# Nanobody variants against a Salinivibrio cation transporter

Target, a cation transporter from Salinivibrio (possibly a single domain): MNLQLSELINCDNIDKIQIRGIDGMLYQAIAFLRHGDTVEQKLIYHGDKPYLSRSLLAVKDDFEWVNAAQYVLVTDTAYDEMIGLGTEKPLSTLEQPLHWK

Starting nanobody, numbered sequentially along the chain: AVQLQASGGGFVQPGGSLRLSCAASGFTSSILAMGWFRQAPGKEREFVSYIFLKRGSTYYEDSVKGRFTISRDNSKNTVYLQMNSLRAEDTATYYCAAIVLPRGYSDDDVIWYWGQGTQVTVSS

The predicted pose of the binder on its target:
Amino acid sequence: MNLQLSELINCDNIDKIQIRGIDGMLYQAIAFLRHGDTVEQKLIYHGDKPYLSRSLLAVKDDFEWVNAAQYVLVTDTAYDEMIGLGTEKPLSTLEQPLHWK
Amino acid sequence: AVQLQASGGGFVQPGGSLRLSCAASGFTSSILAMGWFRQAPGKEREFVSYIFLKRGSTYYEDSVKGRFTISRDNSKNTVYLQMNSLRAEDTATYYCAAIVLPRGYSDDDVIWYWGQGTQVTVSS
């Protein structure tokens, strides 16, 4: 079942929202949801499509009411050696904090 | 007219492989990304994979990661989905999609285009 952006307002188990910048033109969002000892990574949707935004400011506005422990950014240039969310290297070493309060 | 022509579906036994192709034509604006979604009867359409064209970044739904590989031939405006280790749960209609930034001004950010589906059936 797809995780909707509108559902995140009611979530209290969000460890992290990771924003991925793509081609300098688009941003997608991944929610890291804690379930006891495990963390589930889910792509965030708007309707039947993955959430995609043109600017980081627009993402900040869209996530204004989402309560996550942290917000981070990863960009394409940070991915030069890595492809996707694999097990090769933790993405946390490439993340830049977003201080959105 | 804009077209996304998907092909390569078929019948296969569990553990088998298929390769889907999707060729894009008629686009006047740059295609930002291409990919695949699937829909089984009675279920929501779900994301499978897409590839972003400038840097080639790829993204996969968790259930297909490690089994499916998306790739692109830039010279042909075509993407491929190599599907290995197929399971009965992979049975679905597979739809090609393209994400385009329109030539003119738009507040909607991007336009999604959908192809006609190609059927993949995994059964013993």

All structures and binding outcomes here are computational predictions, and none has been measured.

## CDR2 and the CDR3 flanks

In round 1, R55D+S57D+I99E was predicted to be harmful. The starting design served as the baseline, and its CDR2 residue R55 formed a salt bridge with target D80. Binder S57 and I99 only grazed target D76 and L52, respectively. The variant could not be placed reliably, though repulsion between the new CDR2 acids and the target's aspartates was plausible.

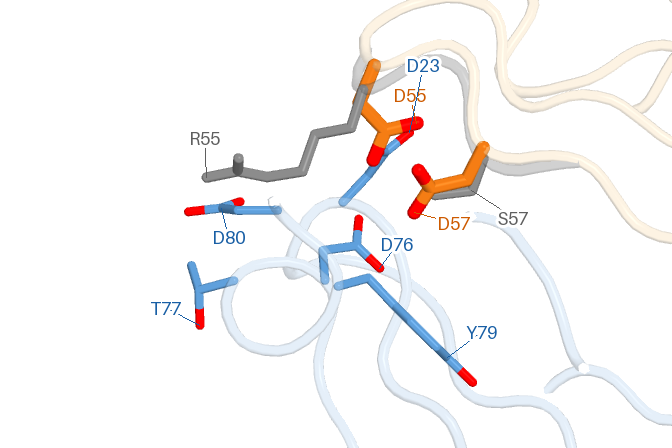
R55D and S57D overlaid on the baseline pose near target D76 and D80, with old side chains gray, new ones orange and target residues blue. Throughout, dashed lines are the polar contacts of just the one model drawn; the text counts only contacts that most of the models share.

Round 2 tried K54H+D109Q+W112D, and predicted affinity decreased. In the baseline, K54 lay against target D23, D109 skimmed target R54, and CDR3's W112 covered target K49, P50 and L52. Replacing that broad ring with a small acid may have been costly, but no dependable pose emerged to show it.

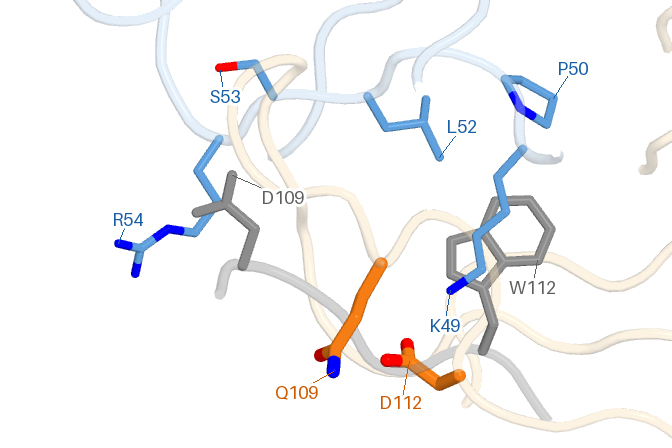
W112D and D109Q overlaid on the baseline pose near target K49, P50, L52 and R54.

Y50H+I99Y+W112Q, in round 3, lowered predicted affinity. It removed the same tryptophan along with binder Y50, which had hydrogen-bonded to target Q28 and rested on P50. The variant's placement was uncertain, and no single mutation could be blamed.

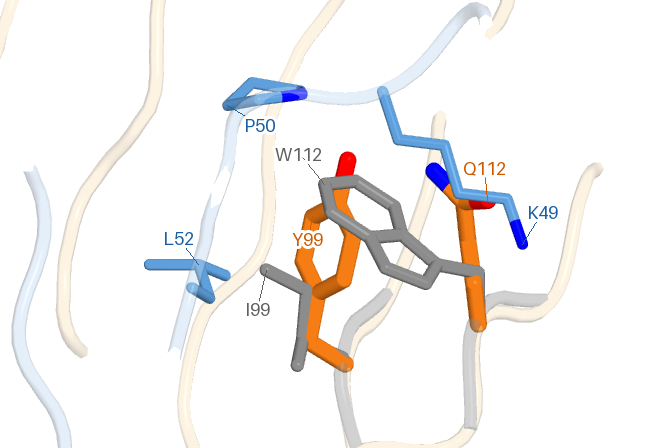
W112Q and I99Y overlaid on the baseline pose near target K49, P50 and L52.

Round 4's K54R+R55S+W112L was predicted to be harmful. Binder position 54 stayed positive, but serine could not replace the salt bridge to target D80, and leucine offered less surface than tryptophan. Without a trustworthy pose, these explanations remained tentative.

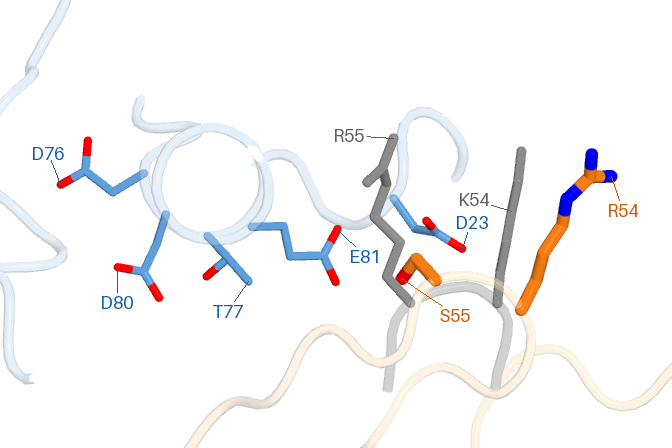
R55S and K54R near target D23, D76 and D80.

## CDR2 against the target's strands and acidic patch

Round 5 made Y59T in CDR2, and predicted affinity increased greatly. The tyrosine had lain across target R20, I22 and Q28, whereas threonine hydrogen-bonded to Q28 and touched L43. Binder F52 also reached target L52 and R55 gained a backbone hydrogen bond with target D23, although W112 left target P50 and L52. The smaller side chain may have let CDR2 settle better against the strands. This variant became the baseline.

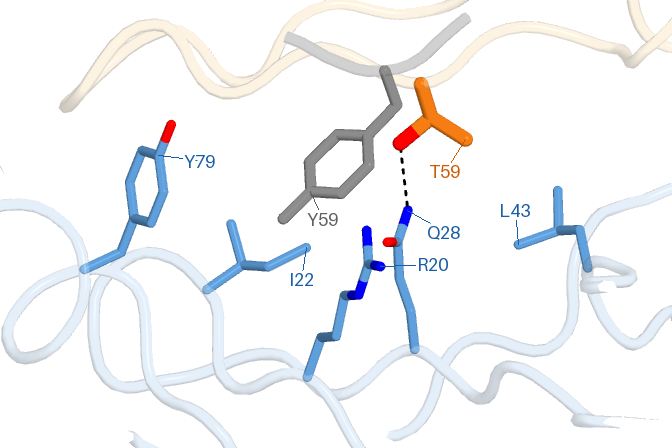
Y59T near target R20, I22, Q28 and L43.

With F52W in round 6, predicted affinity decreased sharply. Both rings contacted target I22, L26 and L52, but binder Y50 lost its hydrogen bond to target Q28, and R55 lost its backbone bond with target D23 and its contact with T77. The larger ring probably displaced its CDR2 neighbours.

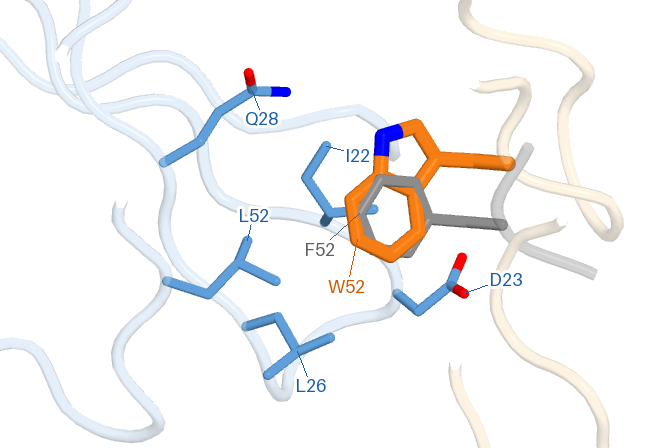
F52W near target I22, L26 and L52.

Round 7, F52L+L53K+R55L, was predicted to be very harmful. Leucine at binder position 52 kept target I22 but lost L26 and L52, and K53 found no stable partner. Binder L55 touched target D76 but gave up arginine's salt bridges to D76 and D80. Both lost hydrophobic coverage and lost charge pairing may have contributed.

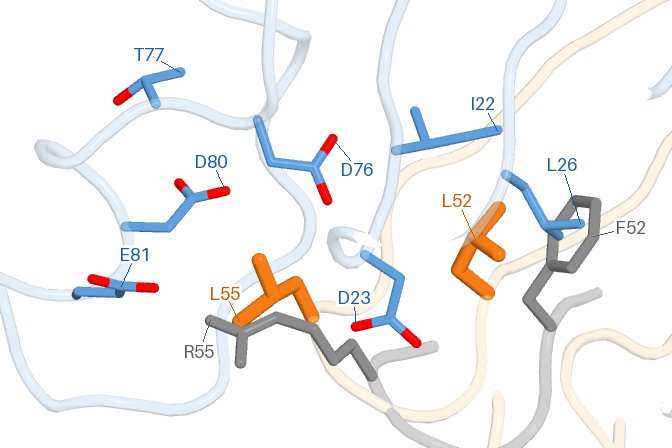
R55L and F52L near target I22, L26, D76 and D80.

K54H+R55Y+W112D brought a large decrease in predicted affinity in round 8. Binder H54 and Y55 both made backbone hydrogen bonds with target D23, but the salt bridges from position 55 disappeared. Neither D112 nor the nearby W114 held on to target K49, so the damage could have come from either site.

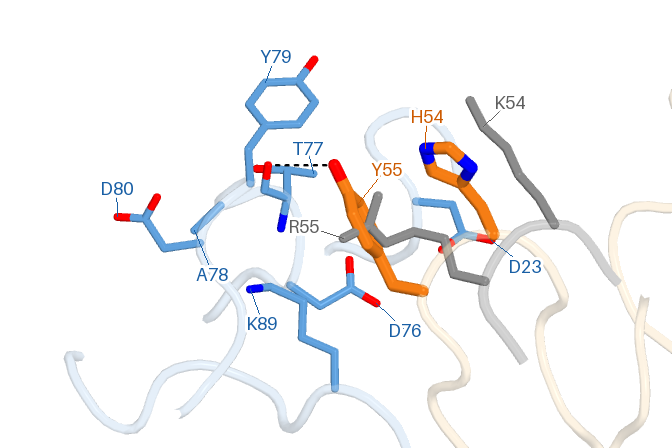
R55Y and K54H near target D23, D76, T77 and D80.

In round 9, L53E+K54R+R55Q was predicted to be strongly harmful. The binder's new R54 added hydrogen bonds with target D23, yet Q55 lacked the salt bridges to D76 and D80, and E53 put an acid near D23. A less positive CDR2 probably suited this acidic surface poorly.

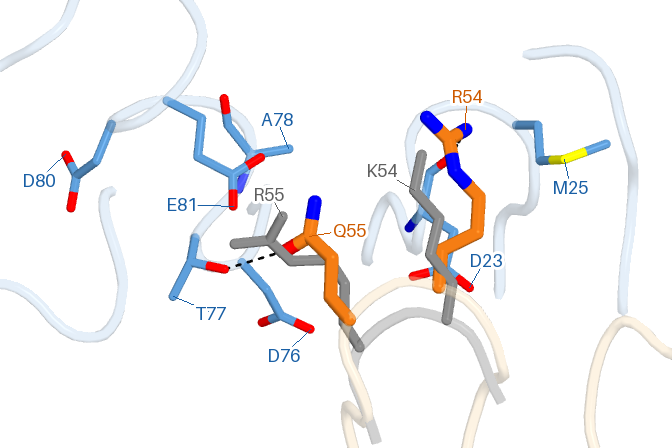
R55Q and K54R near target D23, D76 and D80.

## CDR3 beside target R54, and the CDR2 face

Round 10 tested D109E, which was predicted to be harmless. A backbone hydrogen bond with target R54 gave way to a glancing contact, suggesting that this bond mattered little. The mutation was not carried forward.

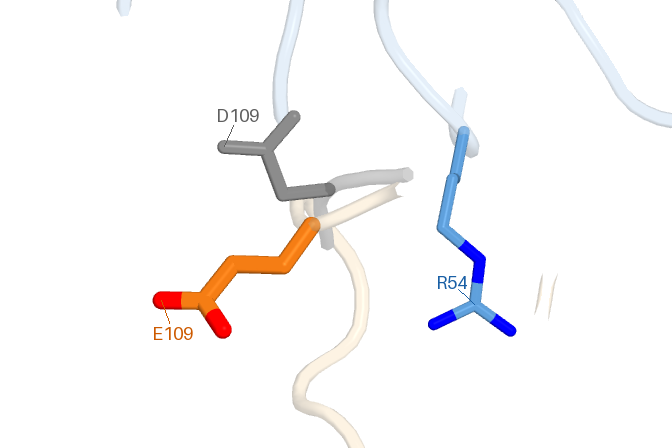
D109E beside target R54.

Y50L+R55F+S57K left predicted affinity about unchanged in round 11, and the baseline stood. Binder L50 lost the hydrogen bond to target Q28, and F55 lost the salt bridges. Binder K57 reached target I22 and Y79, although it sat near the like-charged R20. Its added contact and charge may have offset the loss of R55, but no variant tested that separately.

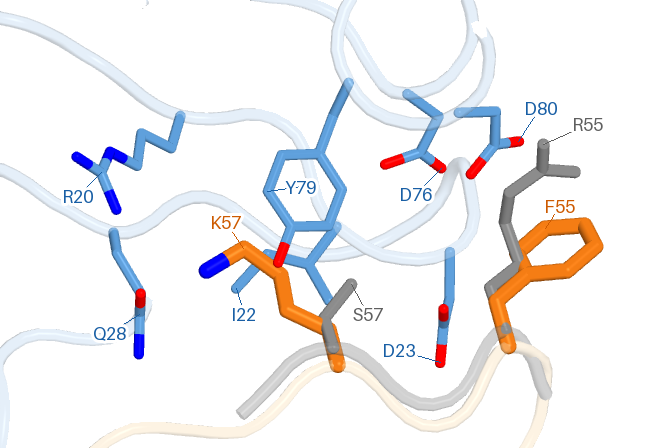
R55F and S57K near target R20, I22, D23 and Y79.

Round 12 introduced L32V+S57R+V110I, and predicted affinity increased. Where serine had only brushed the surface, R57 formed a salt bridge with target D76, hydrogen-bonded to the G21 backbone and lay against Y79. In CDR3, I110 extended valine's contact with target R54 to L52 and S53. In CDR1, V32 kept target M25 but released L26, which binder L101 picked up. The arginine offered the most obvious explanation, though its effect was not isolated. All three mutations entered the baseline.

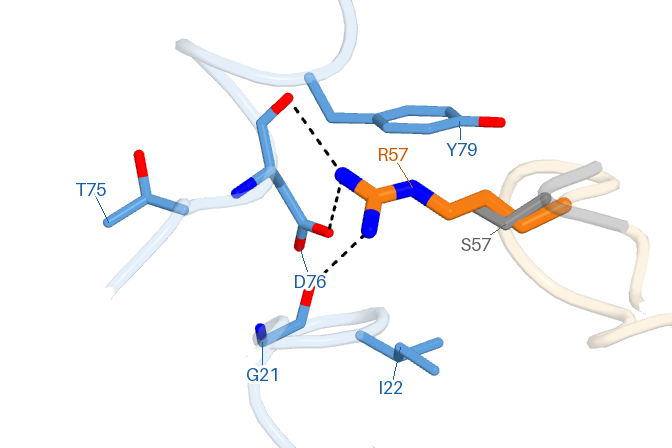
S57R near target G21, D76 and Y79.

Y50I+S106E+D109E, in round 13, was predicted to be helpful and became the baseline. The contacts did not readily explain why. Binder I50 gave up tyrosine's hold on target Q28, P50 and L52, E106 had no lasting partner, and E109 kept the backbone bond with target R54. Binder K54 did gain a backbone hydrogen bond with target D23, perhaps through a small shift in CDR2.

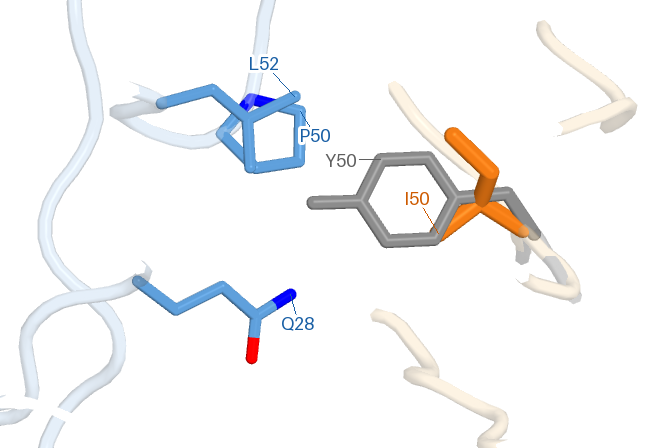
Y50I near target Q28, P50 and L52.

Round 14's D108E was predicted to be harmless but was not kept. Aspartate had grazed target R54, and the longer glutamate also skimmed S55 and A58, apparently too lightly to matter.

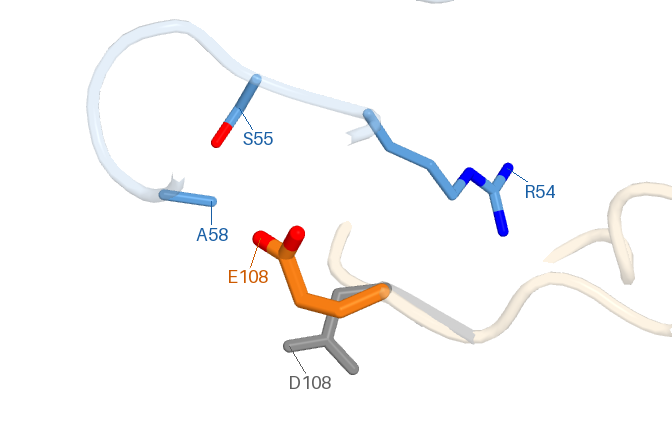
D108E near target R54, S55 and A58.

After K54Y+T59Y+E109D in round 15, predicted affinity decreased. Binder positions 54 and 109 kept their backbone bonds with target D23 and R54. The restored Y59 hydrogen-bonded to target Q28 but exchanged L43 for I22. Round 5 made this tyrosine the likeliest cause, although losing the charge of K54 could also have mattered.

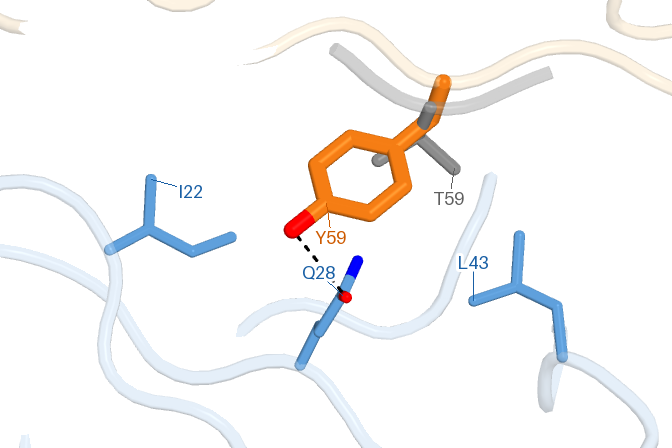
T59Y near target I22, Q28 and L43.

Round 16 combined F52L+R57K+D108T and was predicted to be very harmful. Leucine at binder position 52 no longer reached target Q28 or L52. Binder K57 lost arginine's contacts with target G21, D76 and Y79 and sat near R20, while K54 and R55 lost their backbone bonds with target D23. Binder T108 stayed peripheral. Lysine seemed unable to reproduce arginine's spread of hydrogen bonds, but F52L may have shared the blame.

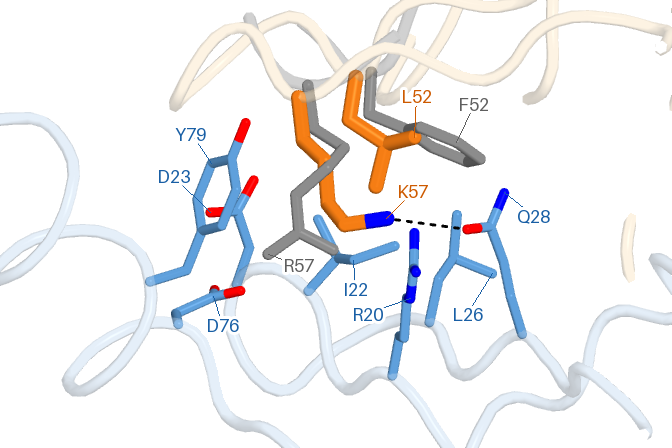
R57K and F52L near target R20, I22, L26, D76 and Y79.

In round 17, D108G left predicted affinity essentially level and was not adopted. Glycine, like aspartate, made only faint contact with target R54. Binder E106 gained a backbone bond with that residue and I110 reached target L26, without evident benefit.

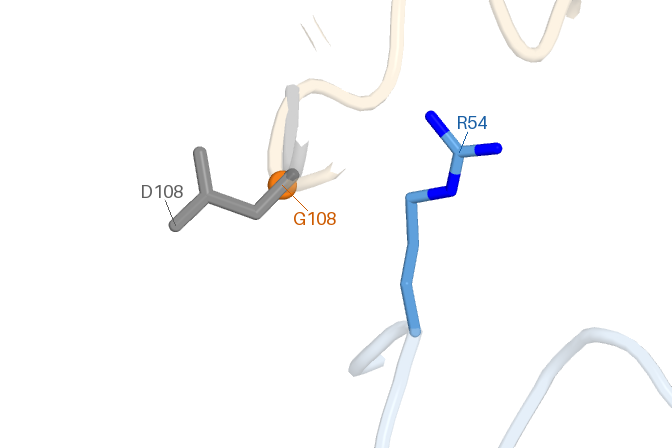
D108G beside target R54.

## The whole interface

The best design came from round 13 and carried L32V+Y50I+S57R+Y59T+S106E+D109E+V110I. Its predicted affinity was far above that of the start, and its interface was modelled with confidence.

Final nanobody: AVQLQASGGGFVQPGGSLRLSCAASGFTSSIVAMGWFRQAPGKEREFVSIIFLKRGRTTYEDSVKGRFTISRDNSKNTVYLQMNSLRAEDTATYYCAAIVLPRGYEDDEIIWYWGQGTQVTVSS

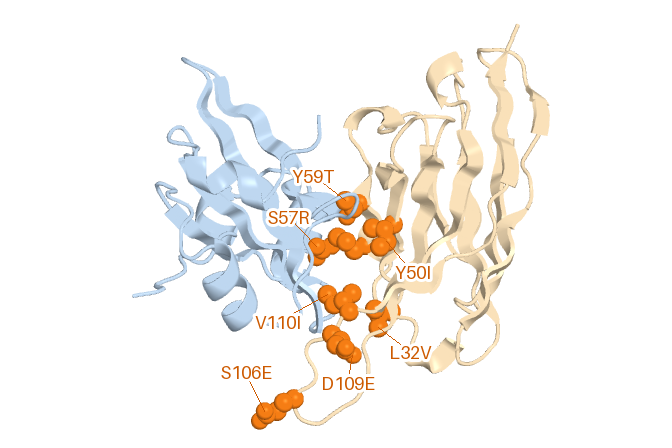
The final complex, with the target pale blue, the binder pale orange and side chains that differ from the start as orange spheres.

The predictions favored a positive CDR2 facing target D23, D76 and D80, with arginines at binder positions 55 and 57 and lysine at 54. Against the target's strands, single mutations gave the clearest preferences: a small, hydrogen-bonding threonine at binder position 59, and phenylalanine over tryptophan at 52. In CDR3, the favored design set a hydrophobic I110 along target L52 to R54 and an aromatic W112 against target K49, though both positions were varied only in combinations. Binder position 108 tolerated glutamate or glycine, 109 accepted either acid, and 50 did not need tyrosine.

The predictions argued against tyrosine at binder position 59 and tryptophan at 52. Less directly, they disfavored adding acids to CDR2, shrinking F52 to leucine, exchanging R57 for lysine, replacing W112, and removing R55 without a positive residue at 57.